# Nanobody edits against a YlxP-like protein from Marinococcus

Target sequence: MIGVVHVECMLYEASHLKQKRAVLQSVKTKLKQRNLSVAETDYQELWQRAALSIVNVHNEKAGAEKELQRAIHMIESYTEWEITSVHYEWL

Starting nanobody, numbered sequentially along the chain: QVQLVESGGGLVRTGGSLRLSCAASGSTSGRLIFKWYRQAPGLQREWIATISSTGRARYASSVEGRFTGSRENEETVYLYLNNLEPEDTAVYYCEVLSLYTGKTYWGQGTQVTVSS

Structure prediction before any mutation:
């Protein structure tokens, strides 16, 4: 089972692309430490928005769901942004 | 399943105030984002506020400074409508996004009528 979650975030106080990229780098590092694949999928040139896609492989859908939910919880823990949309896919 | 109940609408004179509420119930495991919309007769539905899963609120420019969103708890939010004008007359809708399922749910709407 392959699980994907697509996440969009708003960065209310960002004034530079550099500030956004610092948050993204931290998030990507932590997700990779959990053996999750992660990519920035849109808004690369915008300060106030970010889009991430996170992928995992698990032998059961319930396990993939829990890993993706843990990823969402970790992303939510960053006060620099707020999650604005979430979309799950199963492959 | 998540069910939403909006309440607090009514008839109020210009300059008056109302408090709208949106309560989610049912299987709500996870964090919720609440959004408020309104729709006046003959117009498109308009986003007016978002209350994030952490309690931060953002507003459309048309209502900023007059409307205040707050989070009572993980399943309930309020929208305080102050200094109401006749142009604020609309059905007010609550939408919720569940962060752990990605599913969205809508309430039935609550009517706000502002008389001159």
């Amino acid at each position: 089972m392959i699980g994907v979650v697509h996440v969009e975030c708003m960065l209310y106080e960002a004034s530079h692309l550099k500030q956004k990229r610092a948050v993204l780098q931290s998030v990507k590092t932590k997700l990779k430490q959990r053996n999750l694949s992660v990519a920035e999928t849109d808004y690369q040139e915008l300060w106030q928005r970010a889009a991430l896609s996170i992928v995992n492989v698990h032998n059961e859908k319930a396990g993939a769901e829990k890993e993706l939910q843990r990823a969402i919880h970790m992303i939510e823990s960053y006060t620099e942004w707020e999650i604005t949309s979430v979309h799950y896919e199963w492959l | 399943q998540v069910q939403l109940v909006e309440s607090g609408g009514g008839l109020v004179r210009t300059g008056g105030s109302l408090r709208l509420s949106c309560a989610a119930s049912g299987s709500t495991s996870g964090r919720l984002i609440f959004k408020w919309y309104r729709q006046a007769p003959g117009l498109q539905r308009e986003w007016i506020a978002t209350i994030s899963s952490t309690g931060r609120a953002r507003y459309a420019s048309s209502v900023e400074g007059r409307f205040t969103g707050s989070r009572e708890n993980e399943e309930t939010v309020y929208l305080y409508l102050n200094n109401l004008e006749p142009e604020d007359t609309a059905v007010y809708y609550c939408e919720v996004l569940s962060l752990y399922t990605g599913k969205t749910y809508w309430g039935q709407g609550t009517q706000v009528t502002v008389s001159s």

All structures here are computed, and each change in binding is a prediction rather than a measurement.

## Round 1: tyrosine in place of Thr54, glutamine in place of Tyr100

The modelled interaction gets stronger, and both edits carry forward. In CDR2, Thr54 hydrogen-bonds to the target's Glu82. Tyrosine's larger ring instead lies against the target helix at His73, Glu76 and Ser77, hydrogen-bonding to the side chain and backbone of His73. In CDR3, Gln100 keeps its contacts with target Gln69 but gives up those with Ile72 and His73.

The pose shifts, bringing binder Arg31 onto target His73. The new ring is a plausible source of the gain, though the edits are not tested separately.

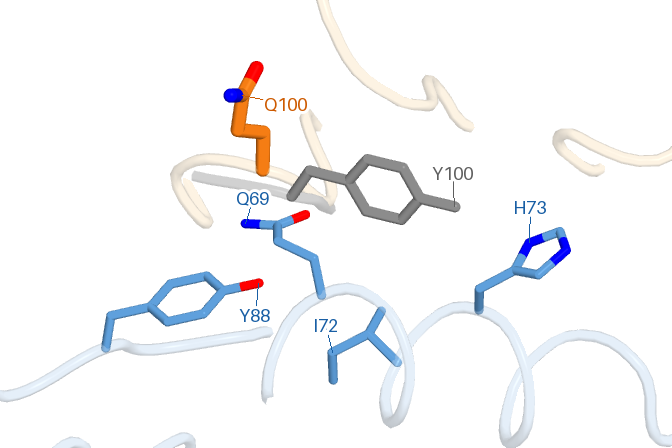
Glutamine in place of Tyr100 near target Gln69, Ile72, His73 and Tyr88, with the old side chain gray, the new one orange and target residues blue. Here and below, any dashes link polar atoms that lie close in one sampled model; a bond that most other predictions lack is treated as absent in the text.

## Round 2: leucine in place of Arg31

This CDR1 edit makes the modelled interaction much weaker. Arg31 packs against and hydrogen-bonds to the target's His73 while forming a salt bridge with Glu76. With leucine, no reliable pose emerges. Its uncharged side chain can make neither polar link, which probably explains the loss.

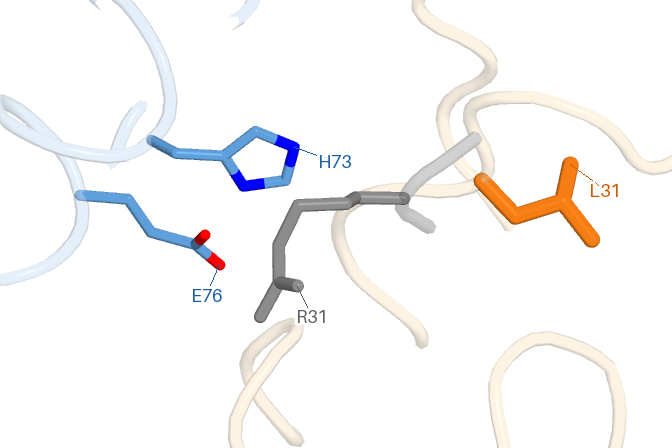
Leucine in place of Arg31, with target His73 and Glu76.

## Round 3: asparagine in place of Ser52

The modelled interaction strengthens, so this CDR2 edit joins the running best. Serine and asparagine both only graze the target's Glu76, and the contacts do not explain the gain.

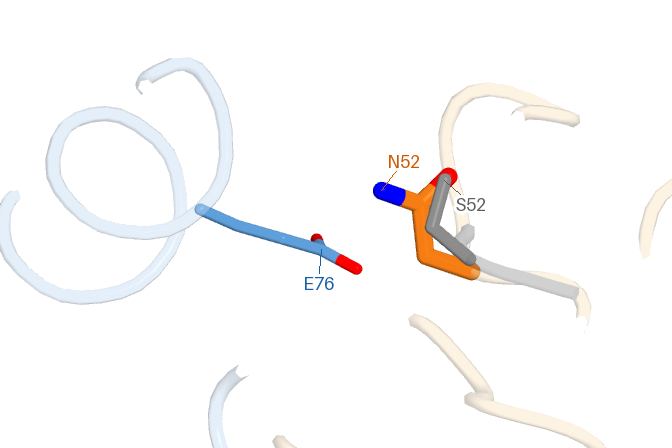
Asparagine in place of Ser52, with target Glu76.

## Round 4: leucine in place of Arg31, valine in place of Ala57

Together these leave the modelled interaction much weaker. Leu31 finds no lasting contact, and binder Tyr54 loses its packing and side-chain hydrogen bond with target His73. Binder Leu32 moves onto target Ile72, Glu76 and Ile83 without making up the difference. Position 57, in CDR2, has no stable contact either way, so round 2 points to the missing arginine as the likely cause.

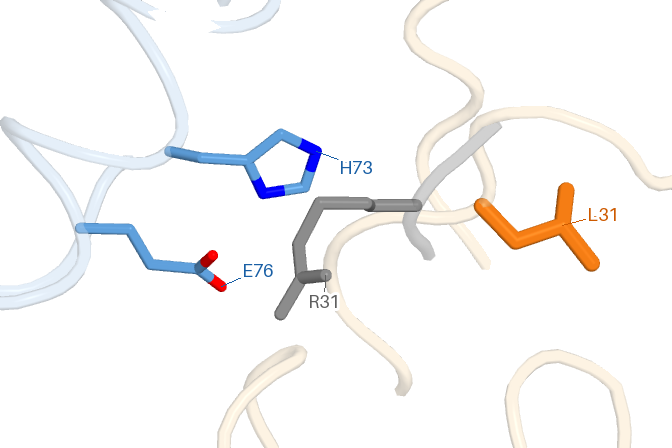
Leucine in place of Arg31, beside target His73 and Glu76.

## Round 5: tyrosine in place of Ser53, lysine in place of Arg58

With these CDR2 edits, the modelled interaction weakens sharply. Ser53 hydrogen-bonds to target Glu76 through both backbone and side chain, whereas tyrosine keeps only the backbone bond. Lys58 still rests on target Tyr12 but lacks arginine's hydrogen bond to it, and its salt bridge moves from target Glu82 to Glu13. Binder Arg31 and Tyr54 also lose their hydrogen bonds to target His73, suggesting a wider disturbance.

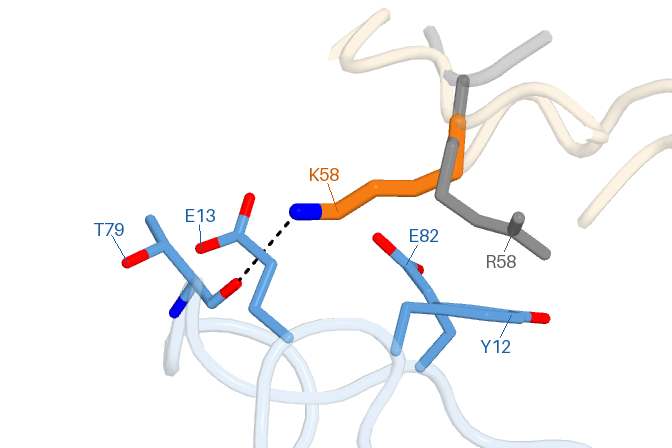
Lysine in place of Arg58, with target Tyr12, Glu13, Thr79 and Glu82.

## Round 6: tyrosine in place of Ser53, isoleucine in place of Gln100

The result is a much weaker modelled interaction. Tyr53 again lacks serine's side-chain bond to target Glu76. Ile100 packs on target Gln69, but the backbone hydrogen bond there disappears. Tyr53 is the common factor with round 5 and may be too bulky, although neither round isolates it.

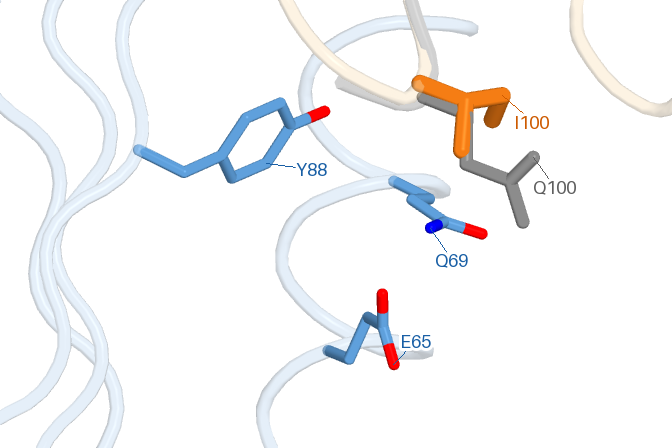
Isoleucine in place of Gln100, with target Glu65, Gln69 and Tyr88.

## Round 7: arginine in place of Asn52, serine in place of Arg58

The modelled interaction gets weaker. Arg52 reaches much further than asparagine, hydrogen-bonding to the target backbone at Glu76, Tyr78 and Trp81 and forming a salt bridge with Glu82. Ser58 hydrogen-bonds to target Glu82 but leaves Tyr12, which binder Trp47 now touches. Meanwhile, binder Tyr54 comes off target His73. The new polar links apparently do not repay the contacts they displace.

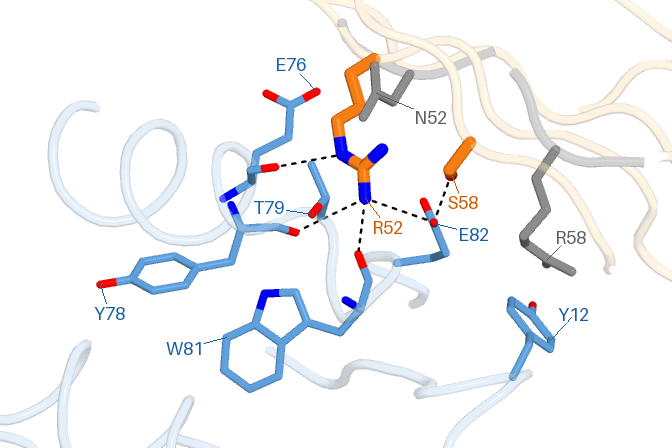
Arginine in place of Asn52 and serine in place of Arg58, with target Tyr12, Glu76, Tyr78, Thr79, Trp81 and Glu82.

## Round 8: valine in place of Ile33, proline in place of Arg56

This pair greatly weakens the modelled interaction. In CDR1, Ile33 packs on target Glu76, while the shorter valine only brushes Ile83. In CDR2, Arg56 lies against Thr79 in a target loop, and proline loses that contact. Binder Ser53 and Tyr54 each lose a hydrogen bond too, perhaps because proline constrains their loop's backbone.

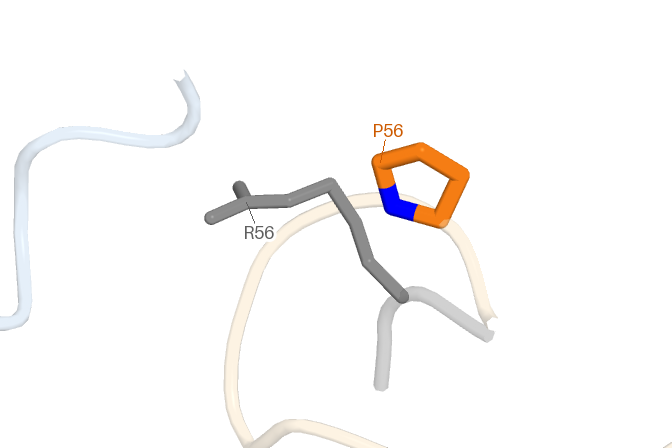
Proline in place of Arg56, with the old binder laid onto the new pose and no target residue close enough to draw.

## Round 9: phenylalanine in place of Ile33, glutamate in place of Leu97

Here the modelled interaction gets much weaker, with no dependable pose to inspect. Phenylalanine may crowd the spot where Ile33 meets target Glu76. Leu97, in CDR3, lightly touches the target's Ile83, Thr84 and Ser85, where a charge could be costly to bury. Either edit could be responsible.

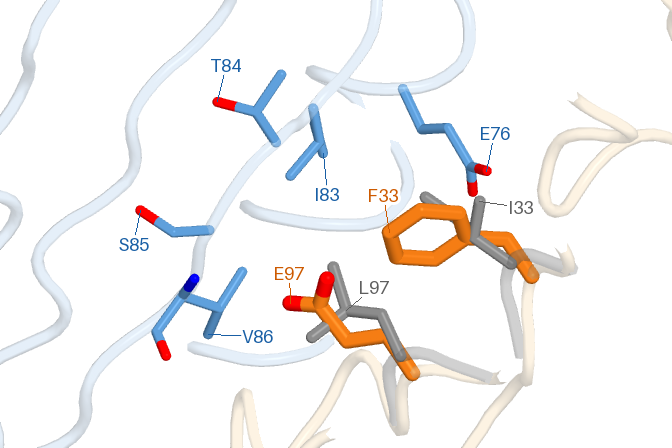
Phenylalanine in place of Ile33 and glutamate in place of Leu97, laid onto the earlier pose beside target Glu76, Ile83, Thr84, Ser85 and Val86.

## Round 10: valine in place of Ala57, glycine in place of Gln100

A stronger modelled interaction makes this the running best. Val57, like alanine, has no persistent target contact. Gly100 gives up the packing and backbone hydrogen bond with target Gln69, and only skims Gln69 and Tyr88. The contacts do not account for the gain, which might come from a change in either loop's flexibility or shape.

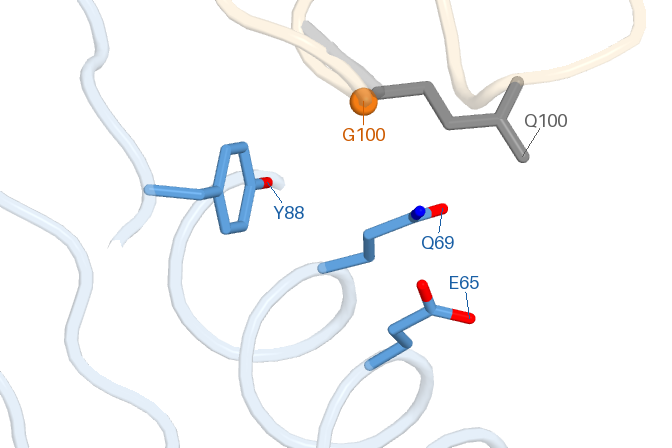
Glycine in place of Gln100, with target Glu65, Gln69 and Tyr88.

## Round 11: alanine in place of Gly30, proline in place of Ser53

The modelled interaction becomes far weaker. In CDR1, Ala30 loses glycine's faint contact with target Gln69. Pro53 packs on target Glu76 but, with neither a backbone NH nor a hydroxyl, cannot replace serine's hydrogen bonds. That is the likelier problem. Binder Arg31 also trades its hydrogen bond to target His73 for a salt bridge with Glu76.

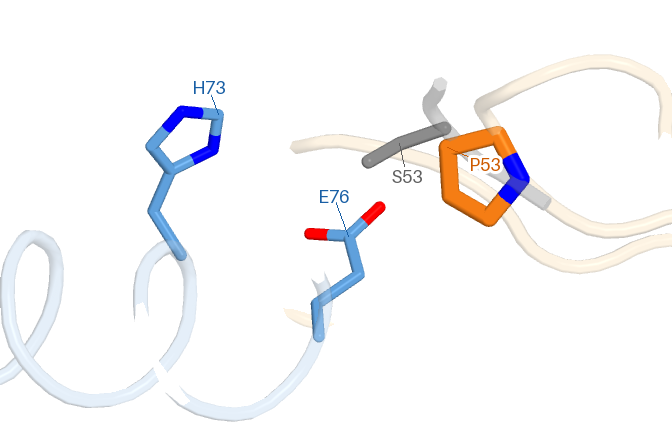
Proline in place of Ser53, with target His73 and Glu76.

## Round 12: isoleucine in place of Leu97, valine in place of Gly100

These CDR3 edits weaken the modelled interaction. Leu97 grazes target Ile83 and Thr84, and isoleucine grazes only Thr84. Val100 adds packing on target Gln69, while binder Leu99 takes over from Ile33 against target Glu76. Both new side chains branch close to the backbone, which may restrict the loop unhelpfully.

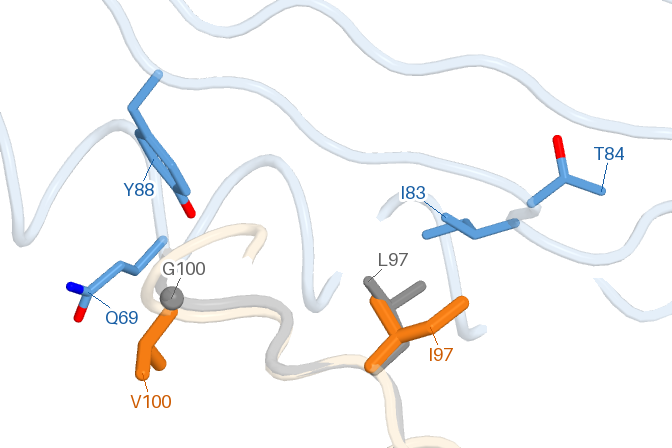
Valine in place of Gly100 and isoleucine in place of Leu97, with target Gln69, Ile83, Thr84 and Tyr88.

## Round 13: threonine in place of Ser53

The modelled interaction weakens with this single edit. Threonine keeps both hydrogen bonds to target Glu76 and adds packing, so lost contacts are not the explanation. Its extra methyl group may strain a snug fit, consistent with the results for tyrosine and proline here.

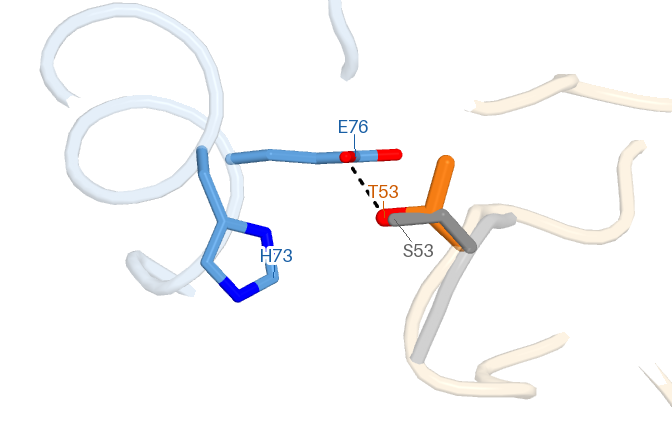
Threonine in place of Ser53, with target His73 and Glu76.

## Round 14: glutamate in place of Tyr54, phenylalanine in place of Leu99

The modelled interaction ends up much weaker. Glu54 keeps a hydrogen bond to target His73 but loses the ring's packing along the helix, and may be repelled by target Glu76. In CDR3, Phe99 retains leucine's contacts with target Ile72 and Tyr88 and spreads onto His73 and Glu76. Binder Arg58 loses its hydrogen bond to target Tyr12. Removing the tyrosine is the likelier cost, though it is not isolated.

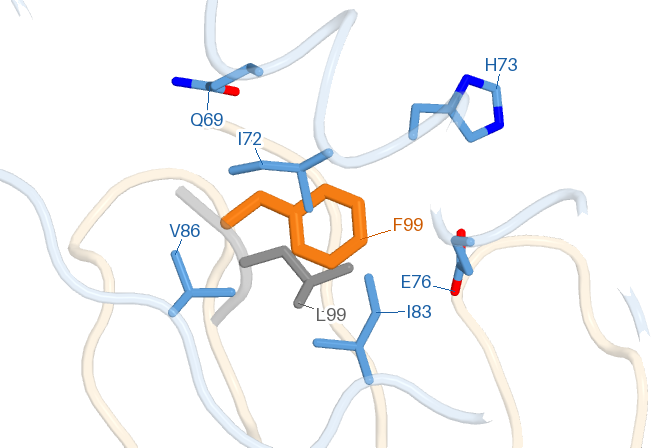
Phenylalanine in place of Leu99, with target Gln69, Ile72, His73, Glu76, Ile83 and Val86.

## Round 15: isoleucine in place of Arg31, arginine in place of Ile33

Exchanging these CDR1 residues makes the modelled interaction far weaker. Ile31 loses arginine's hold on target His73, and Arg33 makes only glancing contact with Glu76, where isoleucine packs. As in round 4, binder Leu32 moves in and Tyr54 loosens from target His73. A nearby positive charge seems no substitute for Arg31.

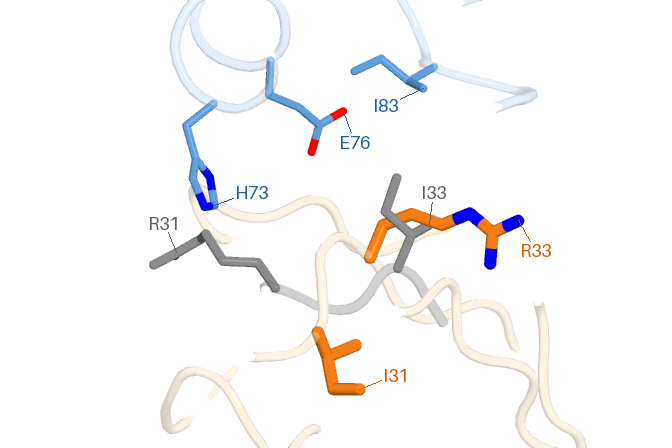
Arginine in place of Ile33 and isoleucine in place of Arg31, with target His73, Glu76 and Ile83.

## Round 16: tyrosine in place of Gly30, asparagine in place of Arg56

The modelled interaction stays about the same, and the running best stands. Tyr30 packs on target Gln69, which glycine only brushes, and hydrogen-bonds to Glu65. Asn56 loses most of arginine's contact with target Thr79. The effects may cancel, or both may be small.

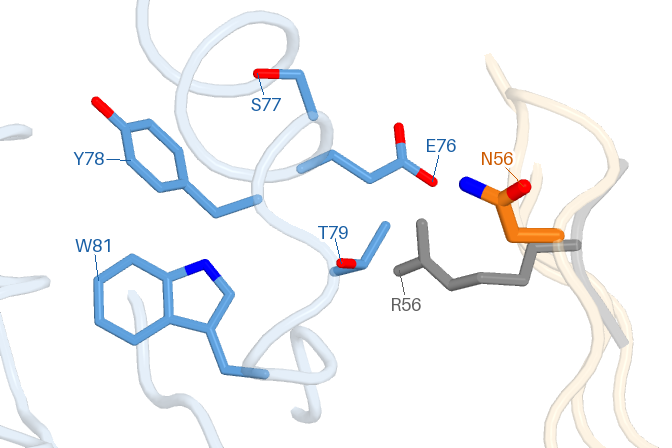
Asparagine in place of Arg56, with target Glu76, Ser77, Tyr78, Thr79 and Trp81.

## The best design and what the target wants

The overall best comes from round 10 and carries Asn52, Tyr54, Val57 and Gly100. Its modelled interaction is much stronger than the starting nanobody's, and its interface is predicted with confidence.

Final sequence: QVQLVESGGGLVRTGGSLRLSCAASGSTSGRLIFKWYRQAPGLQREWIATINSYGRVRYASSVEGRFTGSRENEETVYLYLNNLEPEDTAVYYCEVLSLGTGKTYWGQGTQVTVSS

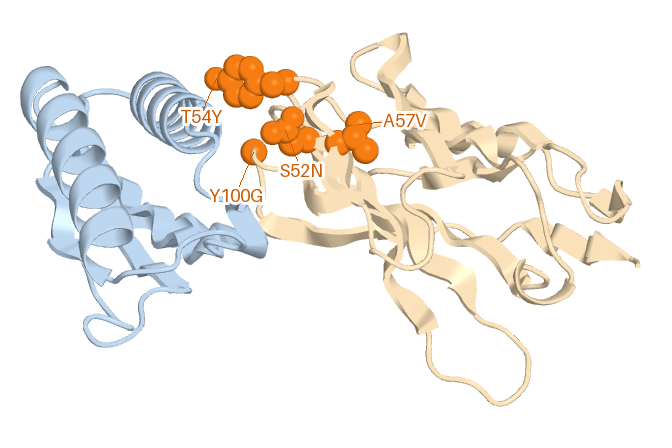
The whole final complex, with the target pale blue, the binder pale orange and side chains that differ from the start as orange spheres.

The predictions favor a binder centred on the target helix at His73 and Glu76. Single edits give the clearest evidence: arginine at binder position 31 to hold His73, a small serine at 53 to hydrogen-bond to Glu76, and asparagine over serine at 52.

Paired edits suggest keeping the binder's Tyr54 ring along that helix, aliphatic Ile33 against target Glu76, and Arg58 spanning target Tyr12 and Glu82. Binder Leu99 adds packing on target Ile72 and a backbone hydrogen bond to Tyr88, while position 100 appears to need no side chain.

The predictions argue against aliphatic residues at binder position 31, anything larger than serine at 53, and edits that loosen the hold on target His73, even when they add contacts elsewhere.